Client: How does a small protein grip a site that combines an exposed strand edge, greasy helices and scattered charges? The target is a DNA-directed RNA polymerase from Methanobrevibacter, possibly just one domain.

Target sequence: MVMLDSEKLMECIDVDKATEDSLTLTINGKKLIQEIYNDLKLEVKEDYDDDVPAVYFQDGPFIKFYPNETFDEKFCNQLALELCNRLNSEFKTRLGIK

Starting minibinder: SKTRELVELFVQQIEKALGGGYTVEFAEPDDDDDDDDDFRITVRKPSDDEDDDDSVEAILEIIKVALEEAVEELLR

A model of the two together, with the target as the first chain:
């Protein structure tokens, strides 16, 4: 299930006119799409259970990177960051934002 | 565009959530190209039920849920 910050999404919507029998809204579509991306973008975090670098989707680890003698923790952090940035760039492209 | 697609889904979800009697109108911005991503929606109550007034706050809660549903549909 995708979790959204619905209160922040609603900030992209202005109530122009509210009468007894009607409600008129203006939707800032560019701002709305950007806030959706902000809710869905991947982040690099240290995994809560294993204390290894990980790429997270919201509250859950998507990919964990387990260091060893060849690929130490510093390298794994760099790899996680590069993968995260590349995936988010593709996600932005699919949403039509730069 | 994804913005337009999202707004169309949003209107569909609002209509579904409010049900019969309500009308939902959707208007694109003027064709000035300026702020092309601003869309207007007008929601109208059935006229014969003016004392059974859903508050603006209650309608906005329904709209918030509809927005969540529209985003989920867009991402499916």
């Amino acid at each position: 299930m995708v979790m959204l910050d619905s209160e922040k999404l609603m900030e992209c919507i202005d109530v122009d006119k509210a009468t007894e029998d009607s409600l008129t809204l203006t939707i800032n579509g560019k701002k709305l799409i950007q806030e959706i991306y902000n809710d869905l973008k991947l982040e690099v975090k240290e995994d809560y259970d294993d204390d290894v670098p990980a790429v997270y989707f919201q509250d859950g680890p998507f990919i964990k990177f387990y260091p060893n003698e060849t690929f130490d923790e510093k390298f794994c952090n760099q790899l996680a960051l590069e993968l995260c940035n590349r995936l988010n760039s593709e996600f932005k492209t699919r949403l039509g934002i730069k | 565009s994804k913005t337009r697609e999202l707004v169309e889904l949003f209107v569909q979800q609002i209509e579904k959530a409010l049900g019969g009697g309500y009308t939902v109108e959707f208007a694109e911005p003027d064709d000035d190209d300026d702020d092309d991503d601003d869309f207007r929606i007008t929601v109208r109550k059935p006229s014969d039920d003016e004392d059974d007034d859903d508050s603006v706050e209650a309608i906005l809660e329904i709209i918030k849920v509809a927005l969540e549903e529209a985003v989920e549909e867009l991402l499916r």

Consultant: Backbone hydrogen bonds can satisfy the edge while side chains cover the greasy surface. All structures and outcomes here are computed, without experimental confirmation. I give binder sites as positions, and target residues by letter and number. Each design modifies the template, the best so far.

Client: Take K to R at position 2, F to L at 10, T to N at 42 and L to K at 67. The originals touch target L95, I13/I27, T24 and L9/L32, respectively. Is this variant preferred?

Consultant: No, the starting design is predicted to bind better. Leucine 10 only grazes I27, and lysine 67 loses L32. Less hydrophobic cover probably outweighs new hydrogen bonds to S6 and the R94 backbone.

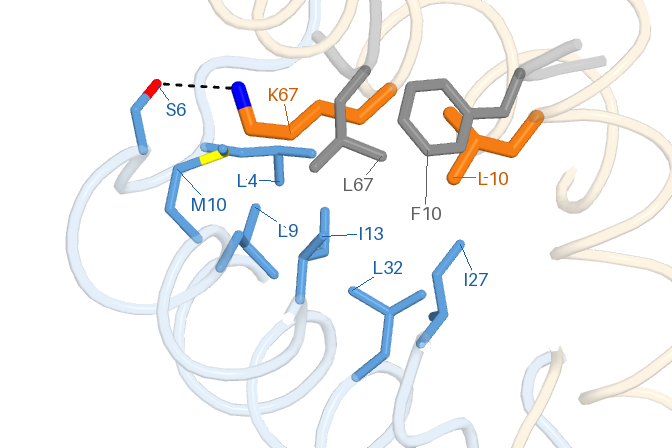
Positions 67 (L to K) and 10 (F to L) near target L9, I27 and L32, with old side chains gray, new ones orange and target residues blue. The close-ups each come from a single predicted structure, whose polar contacts are dashed; a bond that most other predictions lack is treated as absent in the text.

Client: Next come T to P at position 3, D to N at 35, D to E at 36 and E to I at 68. Position 3 touches G29, 68 hydrogen-bonds to S6, and the others lack steady contacts. Is binding preserved?

Consultant: Preserved and improved, in the prediction, so this becomes the template. Proline adds I33, and isoleucine trades the hydrogen bond for packing against L4 and S6. Both plausibly extend the nonpolar interface, though neither is isolated.

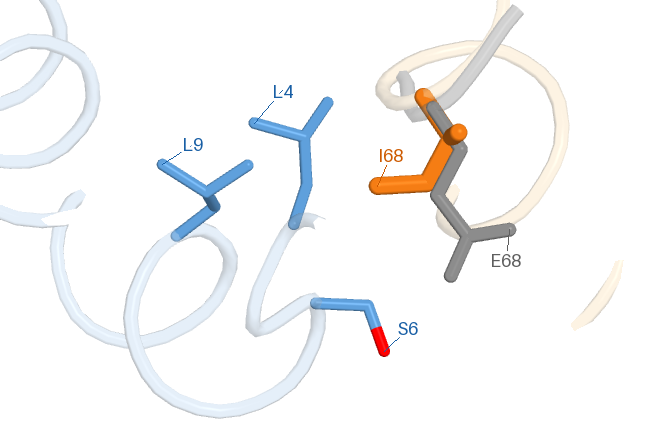
E to I at position 68, beside target L4 and S6.

Client: Does affinity gain or lose with D to G at position 37, F to I at 39, T to Y at 42 and V to K at 56? Currently 37 salt-bridges K30, 39 touches G29, 42 hydrogen-bonds to T24, and 56 grazes A18.

Consultant: Predicted affinity falls sharply. The K30, G29 and T24 interactions go, although glycine gains a backbone bond to G29 and tyrosine meets S22. Backbone pairing alone seems insufficient.

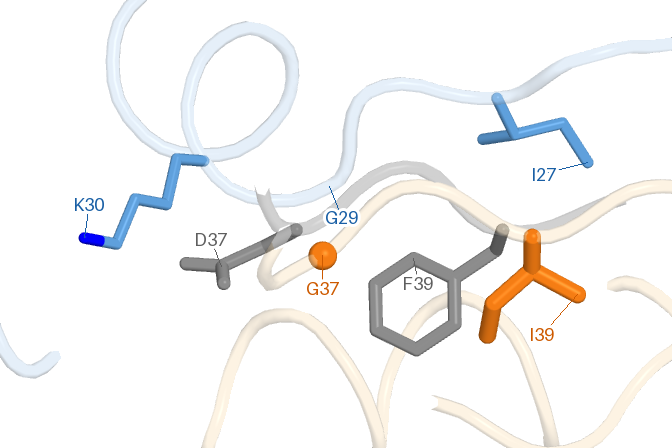
Positions 39 (F to I) and 37 (D to G), near target I27, G29 and K30.

Client: Consider D to N at position 37, V to S at 56 and I to T at 63, where the originals pair with K30, brush A18/L23 and contact L25. Is that a better binder?

Consultant: It is predicted to be far poorer, with no reliable placement on the target. Losing a charge and making two greasy helix positions polar could both contribute.

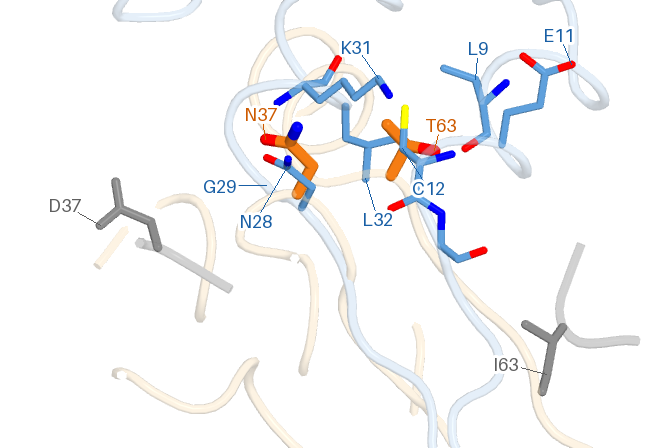
Positions 63 (I to T) and 37 (D to N), overlaid on the earlier pose near target L9, G29 and L32.

Client: What about K to E at position 2, T to S at 42, K to D at 45 and K to S at 64? These touch L95, T24, D21 and S6/E7/M10, respectively. Upgrade or downgrade?

Consultant: A large predicted downgrade, and the binding geometry is uncertain. Removing three lysines and adding two acids may make the binder repel this acidic target.

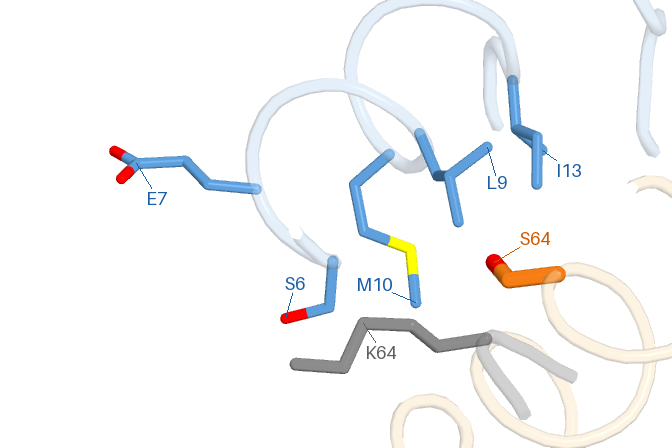
K to S at position 64, near target S6, E7 and M10.

Client: Try D to E at position 37, D to L at 38, I to V at 41 and K to R at 64. Now 37 and 64 salt-bridge K30 and E7, 38 skims T26/N28, and 41 contacts L25/I27. Is affinity up or down?

Consultant: Neither, by prediction, so the template stays. Both salt bridges and the L25 packing go, perhaps offset by glutamate's backbone bond to G29 and leucine settling against T26 and N28.

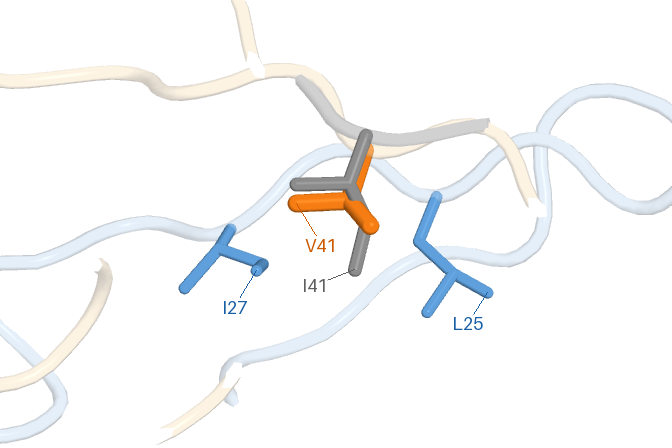
I to V at position 41, beside target L25 and I27.

Client: Suppose we repeat D to E at position 37, I to V at 41 and K to R at 64, adding F to M at 26, which has no steady target contact. Is that preferred?

Consultant: No, neither is predicted to bind better. Methionine also stays clear, and arginine hydrogen-bonds to S6. The three shared mutations seem tolerable together, even without leucine 38.

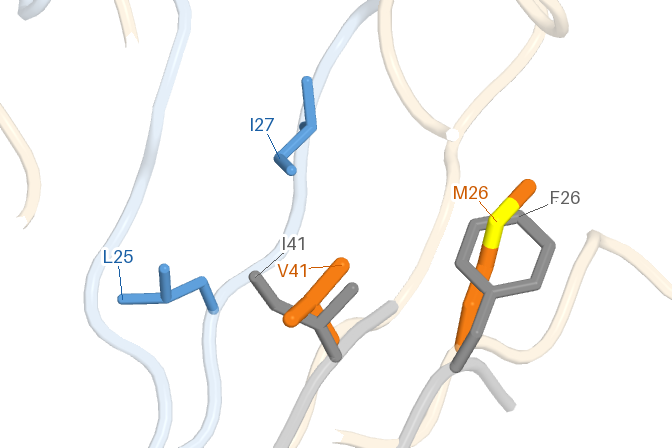
Positions 41 (I to V) and 26 (F to M), with target L25 and I27.

Client: Next are R to F at position 40, I to L at 41, K to A at 45 and I to E at 68. The originals salt-bridge D16, contact L25/I27, bond to D21's backbone and touch L4/S6, respectively. Is binding preserved?

Consultant: No, predicted binding is reduced. Leucine keeps its partners, but the D16 and D21 bonds vanish, and the binder shifts, pulling positions 2 and 3 away. Those polar links may hold it in register.

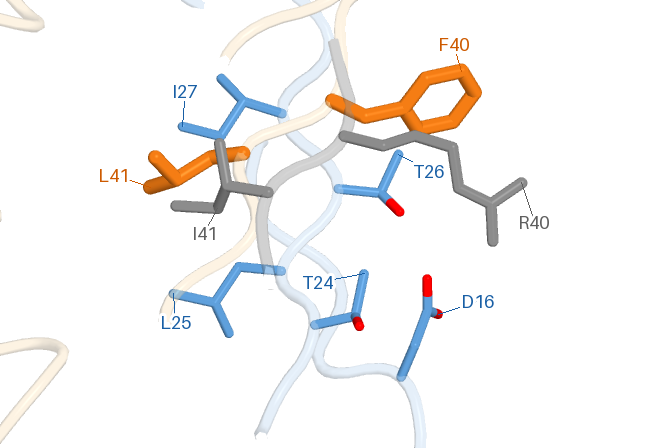
Positions 41 (I to L) and 40 (R to F), near target D16, L25 and T26.

Client: Take D to E at position 37, D to H at 38 and T to V at 42. The originals salt-bridge K30, skim T26/N28 and hydrogen-bond to T24. Gain or loss?

Consultant: A predicted gain in affinity, making this the template. Glutamate bonds to G29's backbone, histidine lies against T26 and N28, and valine packs against T24, as does arginine 40. Closer cover of the target strand probably helps, but the credit is shared.

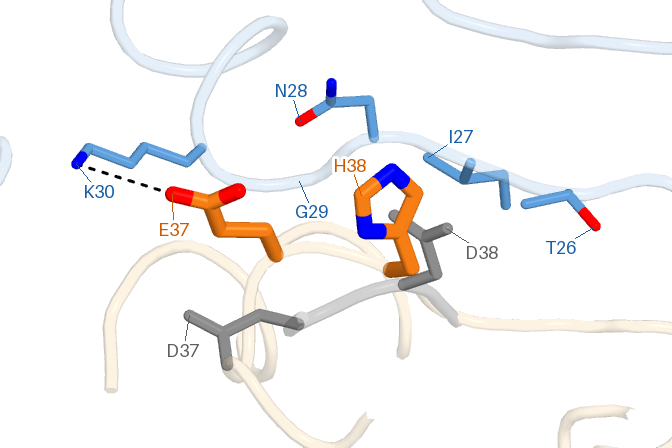
Positions 37 (D to E) and 38 (D to H), near target T26, N28 and K30.

Client: Do V to T at position 42, K to R at 45 and I to V at 63 make a better binder? Those positions touch T24, D21 and L25.

Consultant: No, a poorer one is predicted. Threonine hydrogen-bonds to T24 and arginine to E20's backbone, but position 41 loses its L25 packing. Exposed hydrogen bonds compete with water and may not repay lost nonpolar contact.

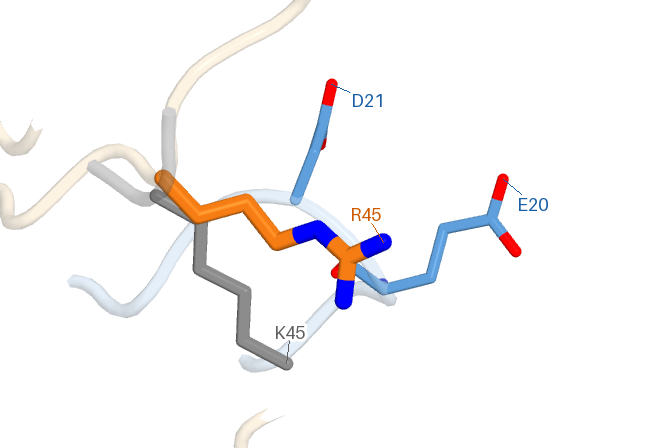
K to R at position 45, beside target E20 and D21.

Client: Consider R to N at position 40, K to L at 64, I to V at 68 and L to F at 75. Currently 40 and 64 salt-bridge D16 and E7, 68 touches L4/S6, and 75 touches L40. Upgrade or downgrade?

Consultant: A steep predicted downgrade. Phenylalanine adds F91 and L95, but both salt bridges disappear, as does packing on L25. Extra peripheral contact apparently cannot compensate.

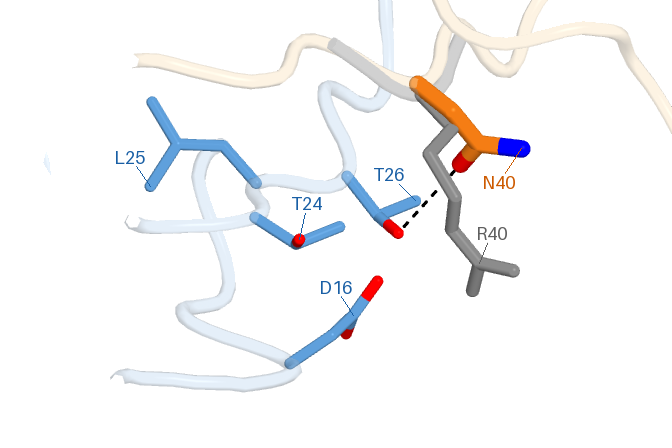
R to N at position 40, near target D16 and T26.

Client: Now R to A at position 44, L to Y at 67 and I to Q at 68. The first grazes D21/S22, while the others contact L9/L32 and L4/S6. Up or down?

Consultant: Predicted affinity goes down. Tyrosine adds L4 and I36, and glutamine bonds to V2's backbone, yet the same helix loses contacts with L23, L25 and E7. The bulky ring may prop it away.

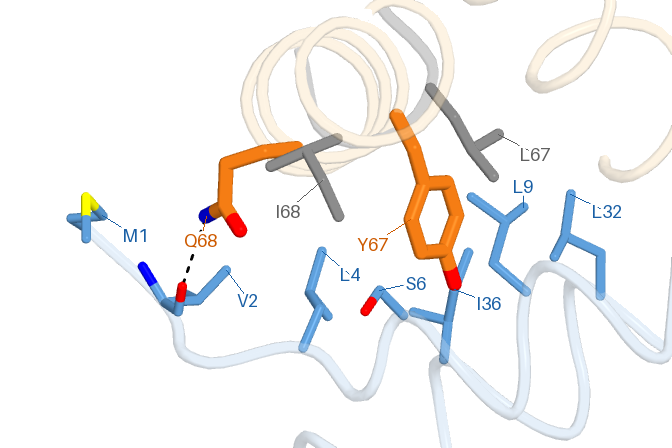
Positions 67 (L to Y) and 68 (I to Q), near target L4, L9 and L32.

Client: Would H to L at position 38, I to V at 41, K to R at 45 and V to A at 71 be preferred? They currently touch T26/N28, L25/I27, D21 and L4/I36, respectively.

Consultant: No, the template is predicted to bind better. Valine loses L25 packing and alanine loses L4. Since valine 41 was tolerated earlier, I suspect the combined trimming or the other mutations.

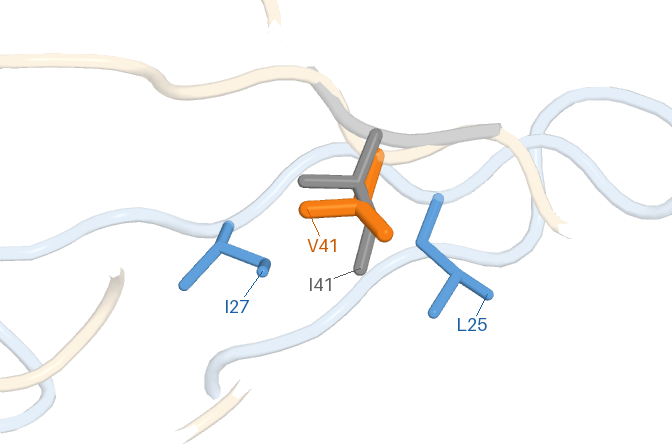
I to V at position 41, with target L25 and I27.

Client: Try E to S at position 37, V to A at 43, K to M at 64 and I to A at 68. The originals engage G29/K30, L23's backbone, S6/E7/M10 and L4/S6, respectively. Is binding preserved?

Consultant: No, it is greatly reduced in the prediction. The backbone bonds survive, but the K30 and E7 contacts go, alanine 68 scarcely reaches L4, and the binder shifts. Smaller side chains probably leave it poorly braced.

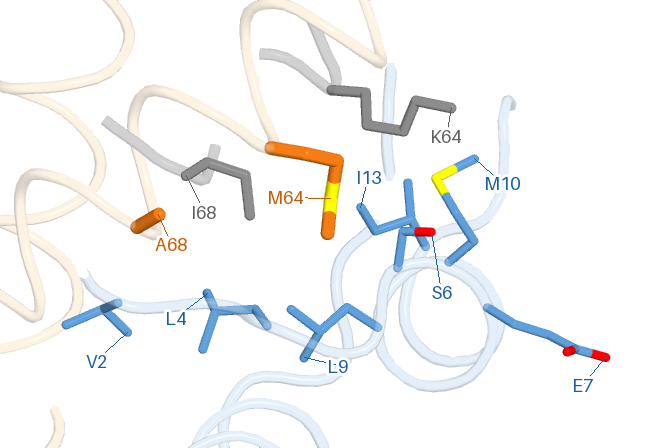
Positions 64 (K to M) and 68 (I to A), near target L4, E7 and M10.

Client: What of L to M at position 6, R to L at 40, I to Q at 41 and E to R at 50? These contact L32, D16/T24/T26, L25/I27 and, faintly, E20. Gain or loss?

Consultant: A heavy loss of predicted affinity. The strand slips, with position 40 now bonding to I27's backbone, D16 losing its partner and glutamine hardly engaging. Reversing the polar and greasy pattern at 40 and 41 likely disrupts the register.

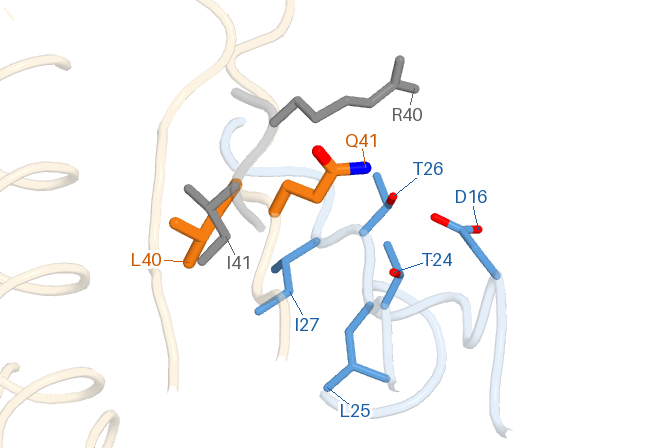
Positions 40 (R to L) and 41 (I to Q) near target D16, L25 and I27, with the old binder overlaid on the new pose.

Client: Do K to E at position 2, H to T at 38 and F to M at 39 give a better binder? Their side chains touch L95, T26/N28 and G29.

Consultant: No, a much poorer one is predicted. Glutamate keeps L95, but threonine loses T26 and methionine loses G29. Both replacements of phenylalanine 39 drop that contact, suggesting a flat ring suits the surface glycine leaves open.

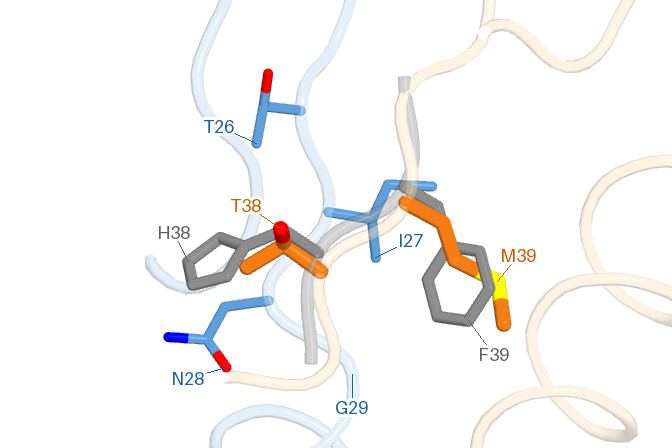
Positions 38 (H to T) and 39 (F to M), near target T26, N28 and G29.

Client: Take I to V at position 41, V to T at 42, K to R at 45 and K to R at 64, currently touching L25/I27, T24, D21 and S6/E7/M10. Upgrade or downgrade?

Consultant: A predicted downgrade. Hydrogen bonds form to T24, E20 and S6, while L25 packing and the E7 salt bridge go. The mutations at 41 and 64 were tolerated before, which points tentatively to 42 or 45.

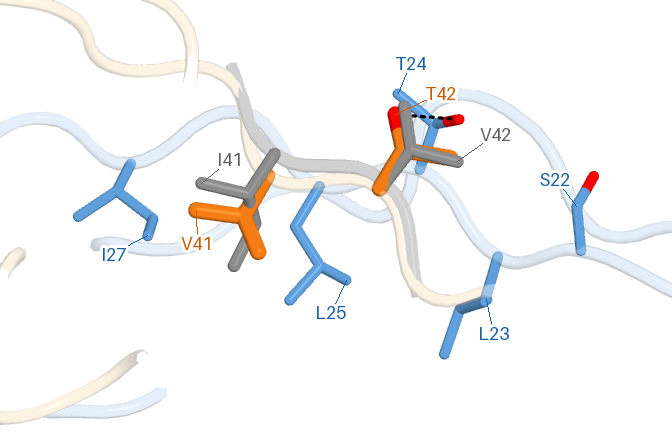
Positions 41 (I to V) and 42 (V to T), near target T24, L25 and I27.

Client: And K to M at position 2, H to L at 38 and V to T at 42, where the originals touch L95, T26/N28 and T24? Up or down?

Consultant: Down, in the prediction. Methionine adds I33, but leucine loses T26 and threonine again swaps packing for a hydrogen bond. Every return to threonine 42 fares worse, though always alongside other mutations.

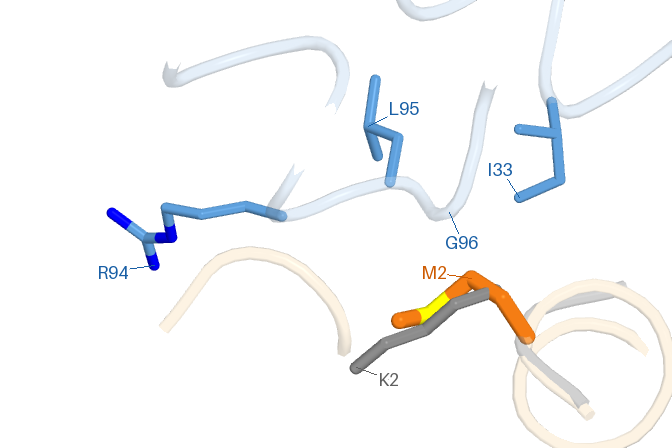
K to M at position 2, near target I33 and L95.

Client: Which design is best overall?

Consultant: The current template, predicted to bind far better than the start, with a confidently modelled interface. It carries P at position 3, N at 35, E at 36 and 37, H at 38, V at 42 and I at 68.

Final sequence: SKPRELVELFVQQIEKALGGGYTVEFAEPDDDDDNEEHFRIVVRKPSDDEDDDDSVEAILEIIKVALIEAVEELLR

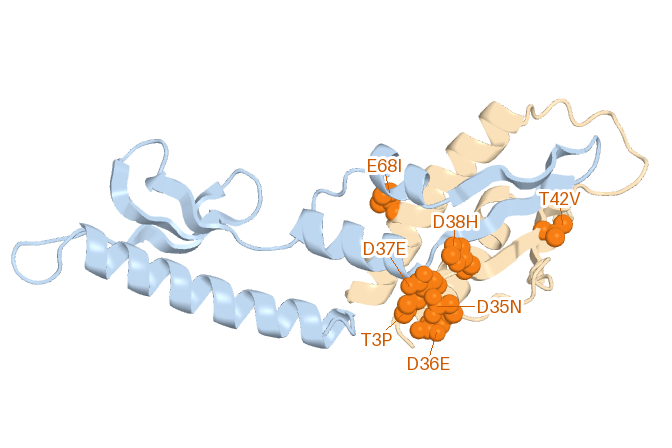
The final complex, with target pale blue, binder pale orange and side chains that differ from the start as orange spheres.

Client: So what does this target want?

Consultant: The predictions favor backbone pairing from binder positions 37, 39, 41, 43 and 45 to target G29, I27, L25, L23 and D21. Along that strand they favor histidine at 38, an aromatic ring at 39, arginine facing D16 at 40, and branched nonpolar side chains at 41 and 42.

On the helices, they favor proline at 3, phenylalanine at 10, and aliphatic residues at 6, 7, 60, 63, 67, 68, 71 and 75 covering the greasy surface. Lysine suits 2, 45 and 64, with arginine tolerable at 64.

They disfavor replacing those lysines with acidic or neutral residues, making the greasy positions polar, and putting charge or bulk at 67. Because the mutations come in groups, each single-position preference remains an inference.